# Designing a minibinder against 2-aminomuconate deaminase

The target is 2-aminomuconate deaminase from Burkholderiaceae, possibly just one domain of it.

Target sequence: MDTSDALPAGGHYNKWRVVGDLMFFAGQVPRDDDRKILGETLEEQTVATIRNVQKVLQSAGCDLKDLVQIRAYLADPSDFSRFNSVYAEVMGEIRPPRTMISCQLNGVLVEIDGVAAKPSV

The site spans helices and adjoining loops, with acidic side chains and an arginine around a hydrophobic patch. The 94-residue binder meets it with two helices.

Starting design: NSAGAADTPAERRRLRRLKRRMLRLTDQQFDVIDSMARAQHRLERKLRRIKKTGEGGAGEARAAFAVEQRRKRKKLRRVKRQMRETERQIQALQ

Co-folded model of the target and the binder:
Amino acid sequence: MDTSDALPAGGHYNKWRVVGDLMFFAGQVPRDDDRKILGETLEEQTVATIRNVQKVLQSAGCDLKDLVQIRAYLADPSDFSRFNSVYAEVMGEIRPPRTMISCQLNGVLVEIDGVAAKPSV
Amino acid sequence: NSAGAADTPAERRRLRRLKRRMLRLTDQQFDVIDSMARAQHRLERKLRRIKKTGEGGAGEARAAFAVEQRRKRKKLRRVKRQMRETERQIQALQ
């Protein structure tokens, strides 16, 4: 059974992979299935990106509460405070260890990858 | 056998309903937060226009925005409360 993803990846890679109880997912961006950018502002794109993280987690039987690590990539370091504000609103009590860096991204303001621990059945 | 959570057909059906409810609530949460972000963007554009043109109305725009966001914040709190309650019910069956 192919459980790597429900949608094709954008290149030569799996959207996620499981090793033991850990689920690793590829970077999620604020794009829809046609790769159109979702949202104009950092805040709008952050919401869309976390929504896409939830979708990839759910395709592997996980959810946001199962996250054990994430990395956030911002195109503009001046957006860190705005990102933190909207991220906290969406994530609420969910506080996985997080690394944030700034780096050049492909036409988007934010990208997120990470690891989840599969829930007990 | 110590019976596991959601052991009967009725309990299994209830667990599935609760998980579907959690999915709907999560979508509502995203929608409210996205709506708040879009309203913030509209205000920012309007304030830039006011500054550029020298027209009045910045105070009124900020006041209307504050009213809009208070209403949405109330809804967001209700959705988050419902999510916590639904999670507790799911935990009771697992």

All structures and outcomes here come from computation, not experiment. Each mutant is made from, and compared with, the best design so far, called the current lead.

## 1. Gln29Trp/Arg38Gly

What follows from enlarging one side chain on the binder's first helix and removing another?

Prediction: The mutant is far inferior by the score and has no reliable binding pose. In the starting design, Gln29 hydrogen-bonds to the backbone of target Val90, and Arg38 forms a salt bridge with target Glu44. Tryptophan may crowd the first site, while glycine gives up the charge and tends to destabilize helices. Either could be responsible.

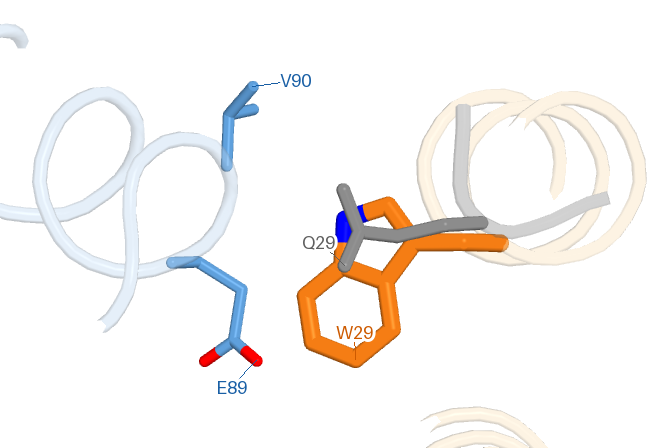
Gln29Trp overlaid on the earlier pose near target Glu89 and Val90, with the old side chain gray, the new one orange and target residues blue. Only one of the repeated predictions is pictured each time, with dashes for its possible hydrogen bonds; the discussion ignores those that don't recur across predictions.

## 2. Leu23Tyr/Phe30Glu

How does the first helix fare with two hydrophobic residues made more polar?

Prediction: Binding is predicted to weaken greatly, with no dependable pose. Binder Leu23 only grazes target Gln58, but Phe30 lies against target Ile50, Arg51 and Val90. A carboxylate on that largely hydrophobic surface is the likelier problem, although the changes are not separated.

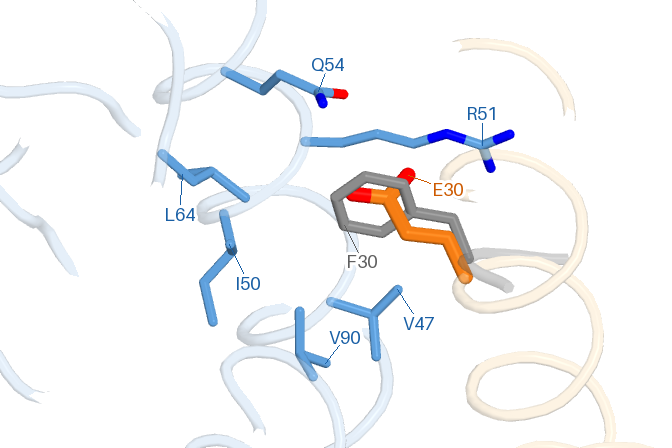
Phe30Glu overlaid on the earlier pose, among target Ile50, Arg51 and Val90.

## 3. Arg38Lys

Can lysine stand in for arginine opposite target Glu44?

Prediction: The modelled interaction is essentially unchanged. Lysine keeps both the packing and the salt bridge with Glu44, suggesting that either long, positive side chain serves. The current lead retains Arg38.

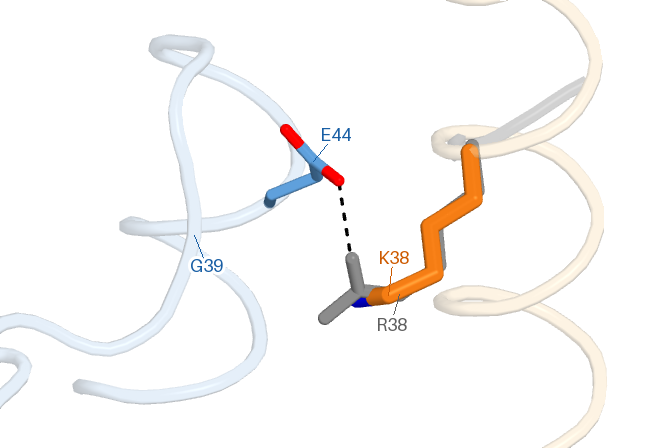
Arg38Lys beside target Gly39 and Glu44.

## 4. Phe30Tyr

What does adding a hydroxyl to the binder's Phe30 ring do?

Prediction: This mutant is predicted to bind much worse, and its placement becomes uncertain. Phenylalanine's fit against target Ile50, Arg51 and Val90 may leave neither room nor a hydrogen-bond partner for the hydroxyl.

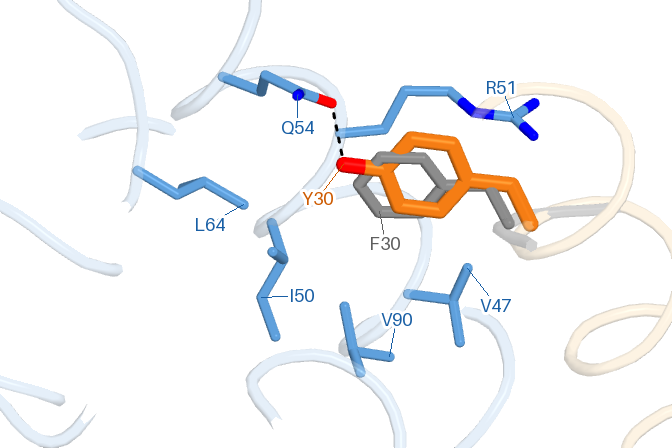
Phe30Tyr among target Ile50, Arg51 and Val90.

## 5. Phe30Gln/Glu87Gln

What happens with a glutamine introduced on each binder helix?

Prediction: The score marks this pair as far inferior, and no trustworthy pose emerges. Binder Glu87 only brushes target Lys65, so suspicion falls on position 30, where an amide seems a poor replacement for a nonpolar ring.

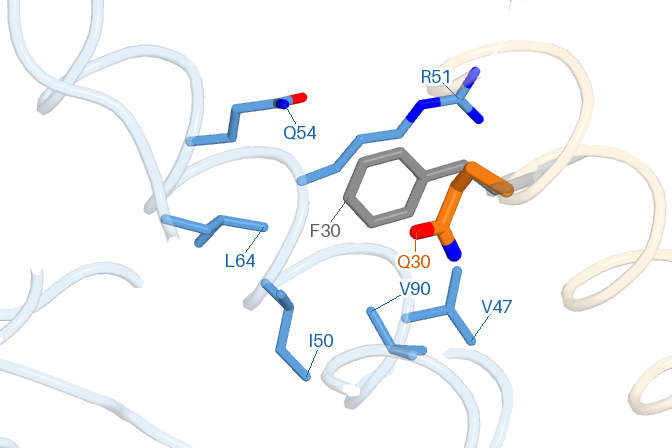
Phe30Gln overlaid on the earlier pose, near target Ile50, Arg51 and Val90.

## 6. Arg38His

How does histidine compare at binder position 38?

Prediction: The modelled interaction gets weaker. Histidine still rests against target Glu44, but a hydrogen bond replaces the salt bridge. Since lysine is tolerated, the shorter, mostly neutral histidine probably falls short on charge or reach.

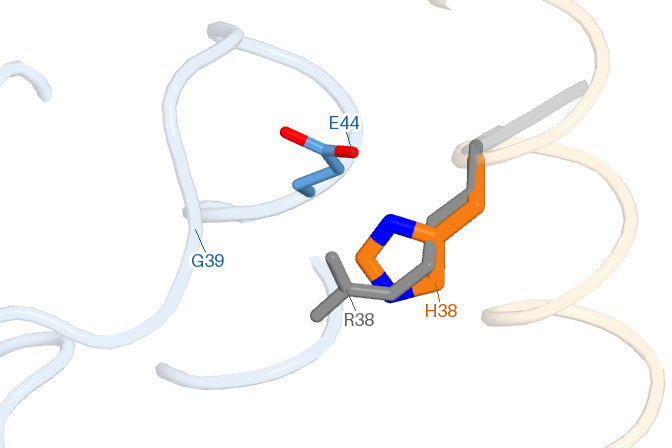
Arg38His beside target Gly39 and Glu44.

## 7. Arg73Lys/Lys80Arg

Are the basic residues on the binder's second helix interchangeable?

Prediction: The swap is predicted to weaken binding. Both original residues form salt bridges with target Glu89. Arg80 preserves its bridge and its hydrogen bond to the Glu89 backbone, but Lys73 makes no lasting contact. Binder Gln29 also loses its bond to the backbone of target Val90. The cost cannot be assigned to either change alone.

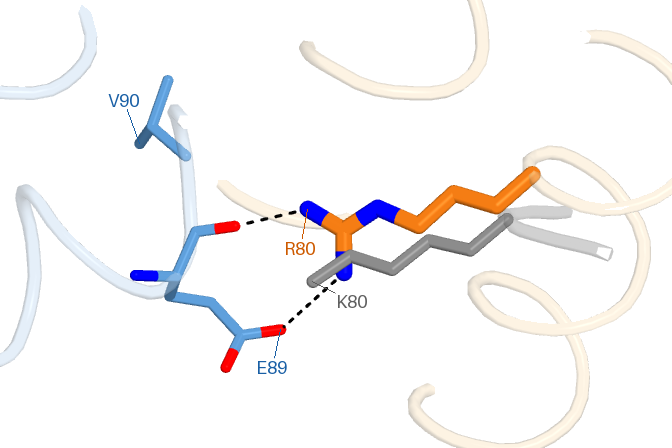
Lys80Arg beside target Glu89 and Val90.

## 8. Asp34Glu/Glu87Leu

What comes of lengthening an acid on the first helix and removing one from the second?

Prediction: The mutant is markedly inferior by the score. Binder Asp34 hardly reaches target Glu44 and Val47, whereas Glu34 gains a salt bridge with target Arg51. Leu87 loses the faint contact with target Lys65. These contacts do not explain so large a drop, but they show that an added salt bridge is no guarantee of improvement.

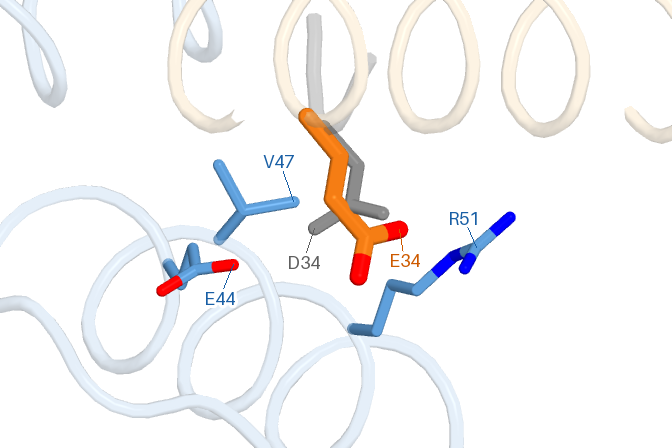
Asp34Glu among target Glu44, Val47 and Arg51.

## 9. Asp34Trp

How does a large aromatic residue fare at binder position 34?

Prediction: It is predicted to strengthen binding. Where aspartate made only glancing contact, tryptophan packs against target Leu38, Gly39, Glu44 and Val47, and binder Ile33 now reaches Val47 too. The ring probably covers underused surface while removing a negative charge near Glu44. This mutant becomes the current lead.

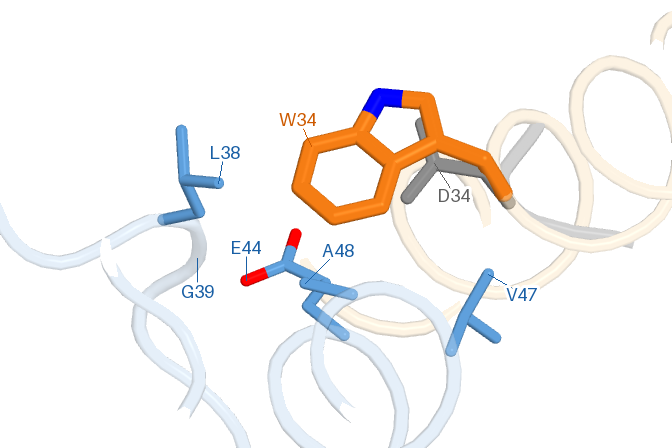
Asp34Trp among target Leu38, Gly39, Glu44, Val47 and Ala48.

## 10. Asp31His

What if histidine replaces the binder aspartate facing target Arg51?

Prediction: The design is predicted to bind worse. The salt bridge with Arg51 disappears, and histidine finds no stable partner, so the negative charge appears useful. Farther along the helix, binder His41 stops packing against target Glu40.

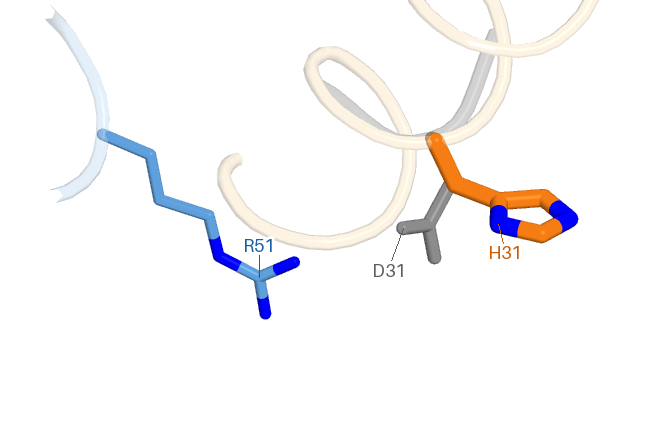
Asp31His opposite target Arg51.

## 11. His41Asn

What does a small amide do at binder position 41, facing an acidic part of the target?

Prediction: This mutant is superior by the score and takes over as the current lead. His41 hydrogen-bonds to target Glu40 and lies against Glu40 and Thr41. Asn41 bonds to both Glu40 and Glu44 and packs against Thr41 and Glu44, so a neutral hydrogen-bond donor seems well suited to linking these acids. Elsewhere, binder Asp27 regains a backbone hydrogen bond to target Arg51, while binder Ile33 slips away from target Val47.

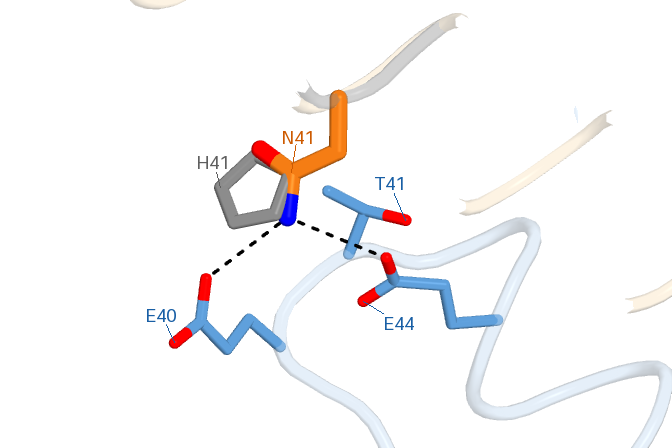
His41Asn beside target Glu40, Thr41 and Glu44.

## 12. Asp31Tyr/Trp34Tyr

How do tyrosines perform at these positions, one helical turn apart on the binder?

Prediction: The modelled interaction gets much weaker. Tyr31 forfeits the salt bridge with target Arg51, and binder Asp27 loses its backbone bond to that residue. Tyr34 still covers target Glu44 and Val47 but misses Gly39, which tryptophan reaches. Lost charge pairing and a smaller ring may both contribute.

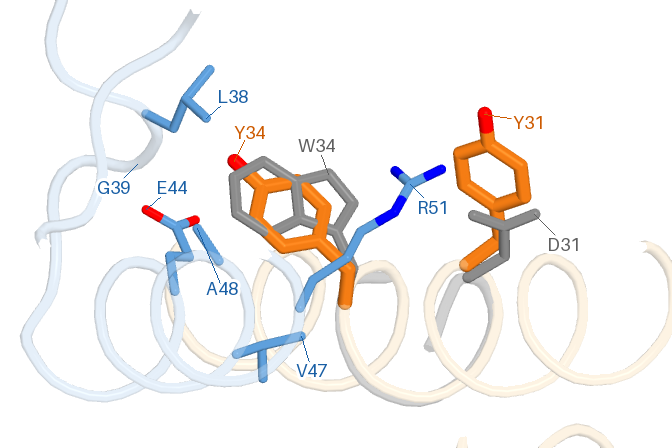
Trp34Tyr and Asp31Tyr near target Gly39, Glu44, Val47 and Arg51.

## 13. Arg73Lys

What does this second-helix change do on its own?

Prediction: The score is about level, even though the salt bridge to target Glu89 is lost. That bridge appears dispensable. This points toward Lys80Arg, or the combination, as the trouble in mutant 7, though that was built on an earlier design. Arg73 stays.

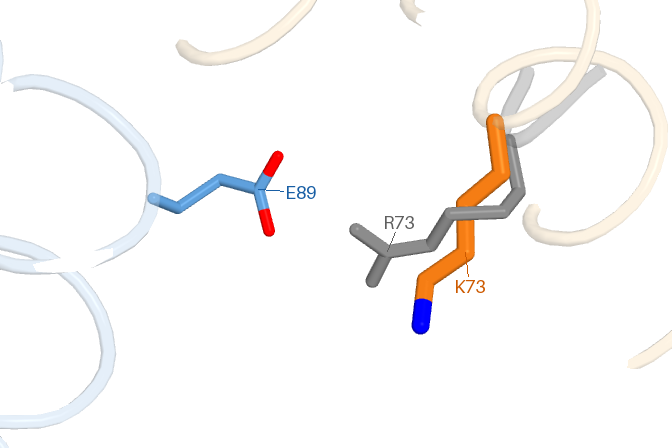
Arg73Lys near target Glu89.

## 14. Asn41Asp

What happens when the amide at binder position 41 becomes an acid of similar shape?

Prediction: A large weakening of binding is predicted. Aspartate still touches target Thr41 but loses the hydrogen bonds to Glu40 and Glu44, and puts a negative charge close to both. Repulsion is the likely cause. Binder Ile33 regains contact with target Val47, while binder Asp27 loses its backbone bond to target Arg51.

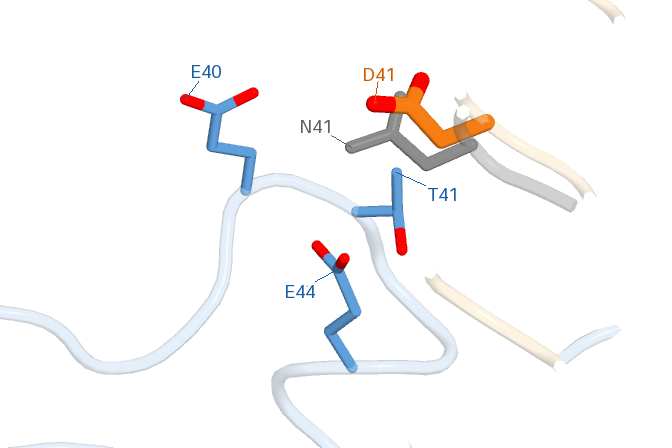
Asn41Asp beside target Glu40, Thr41 and Glu44.

## 15. Gln40Asn

Does shortening a binder side chain at the edge of the interface matter?

Prediction: The shorter version is inferior by the score. Gln40 just reaches target Glu43, and asparagine makes no consistent contact. So slight a loss hardly explains the result; asparagine's lower helix propensity may play a part.

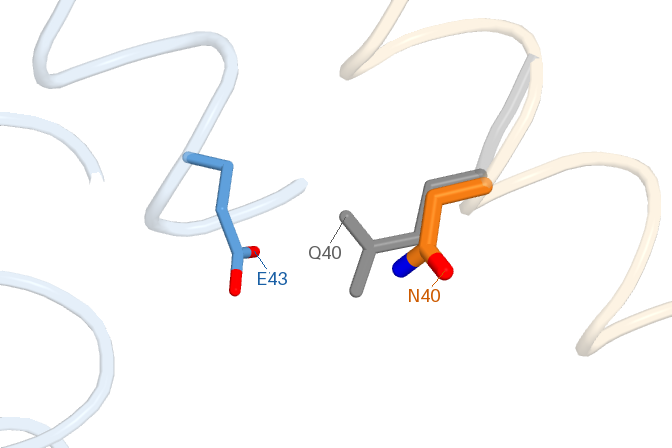
Gln40Asn near target Glu43.

## 16. Asp31Val

How does a small hydrophobic residue fare opposite target Arg51?

Prediction: The modelled interaction weakens. Valine cannot form the salt bridge and offers no steady contact in its place, and binder Asp27 loses its backbone bond to Arg51. As with histidine and tyrosine here, the missing negative charge is the probable common factor.

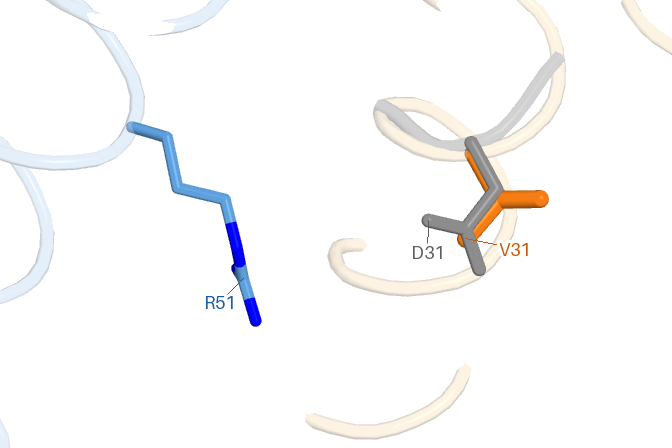
Asp31Val opposite target Arg51.

## 17. Thr26Ser/Gln29Asn

What results from trimming two polar side chains on the binder's first helix?

Prediction: The pair is predicted to bind better and becomes the current lead. Thr26 scarcely touches target Gln54, whereas Ser26 hydrogen-bonds to it. Asn29 keeps the bond to the backbone of target Val90, and binder Arg84 now packs against target Glu93. The smaller side chains may let the helices settle more closely, but neither change can be credited separately.

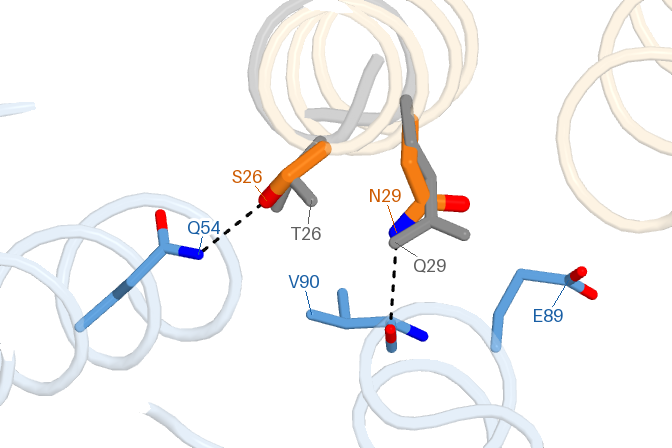
Gln29Asn and Thr26Ser near target Gln54, Glu89 and Val90.

## 18. Arg73Met

What is the effect of an uncharged side chain at binder position 73?

Prediction: Computed binding stays about the same. In the current lead, Arg73 no longer holds a persistent target contact, and methionine only skims target Glu89. As the lysine result suggests, little seems to depend on this position. The change is not kept.

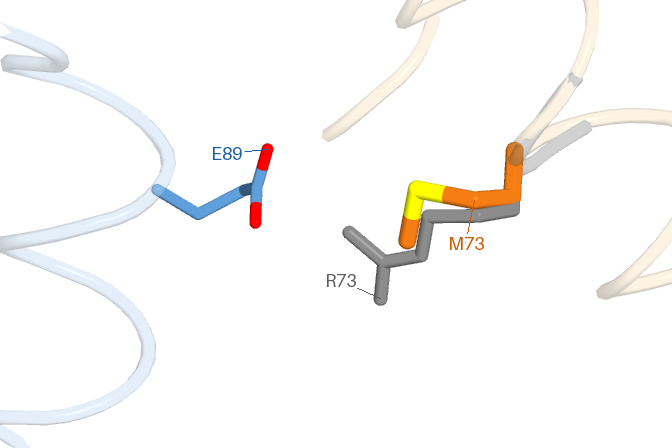
Arg73Met near target Glu89.

## 19. Phe30Ala

What happens when the ring at binder position 30 is cut back to a methyl group?

Prediction: Binding is predicted to become far weaker, and the pose is no longer reliable. Phe30 now contacts target Ile50, Arg51, Gln54 and Val90, a surface alanine is too small to cover. Together with the tyrosine, glutamate and glutamine mutants, this suggests that the position needs both bulk and a fully nonpolar side chain.

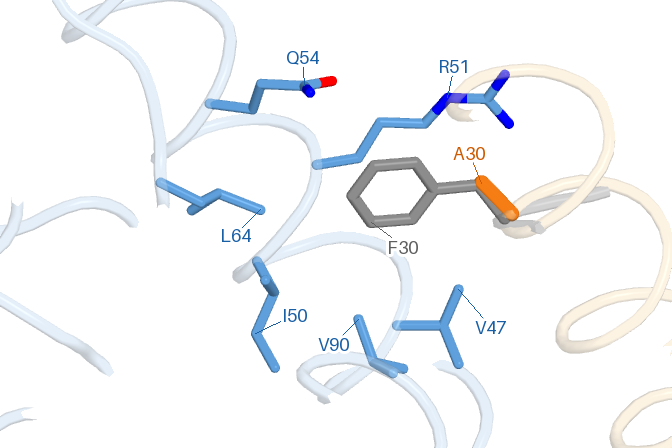
Phe30Ala overlaid on the earlier pose, among target Ile50, Arg51, Gln54 and Val90.

## The final design

The best design overall is mutant 17, which carries Thr26Ser/Gln29Asn/Asp34Trp/His41Asn. It is far superior to the starting design by the score, and its interface is predicted with confidence.

Final sequence: NSAGAADTPAERRRLRRLKRRMLRLSDQNFDVIWSMARAQNRLERKLRRIKKTGEGGAGEARAAFAVEQRRKRKKLRRVKRQMRETERQIQALQ

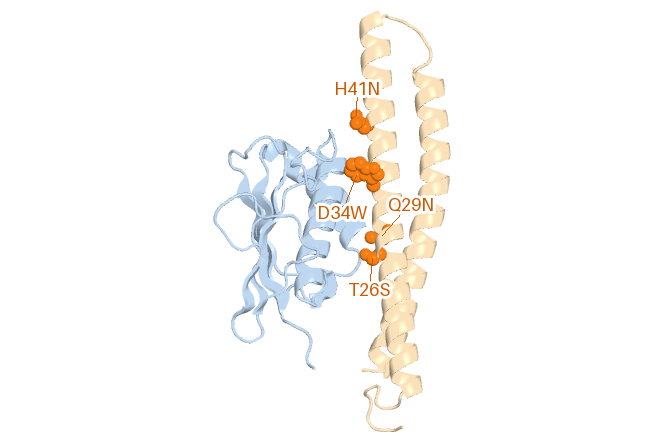
The whole final complex, with the target pale blue, the binder pale orange and the side chains that differ from the start as orange spheres.

## What this target wants from a binder

The predictions favor a helix with two aromatic anchors: Phe30 against target Ile50, Arg51, Gln54 and Val90, and Trp34 across target Gly39, Glu44 and Val47. Binder Ile33 and Ala37 add packing alongside them.

Around these anchors, they favor matched polar groups: aspartate at binder position 31, joining Asp27 opposite target Arg51; arginine or lysine at 38 for target Glu44; and a neutral hydrogen-bond donor, asparagine, at 41 for target Glu40 and Glu44. Binder Arg45 also pairs with Glu40. Ser26 and Asn29, favored as a pair, bond to target Gln54 and the Val90 backbone, and glutamine is preferred to asparagine at binder position 40. On the second helix, Leu76 and Lys80 meet target Glu89 and Arg84 meets target Glu93, while position 73 is tolerant.

The predictions argue against shrinking Phe30 or making it polar, even by one hydroxyl, against removing the charge at binder position 31 or 38, and against placing an acid at 41 beside the target's glutamates.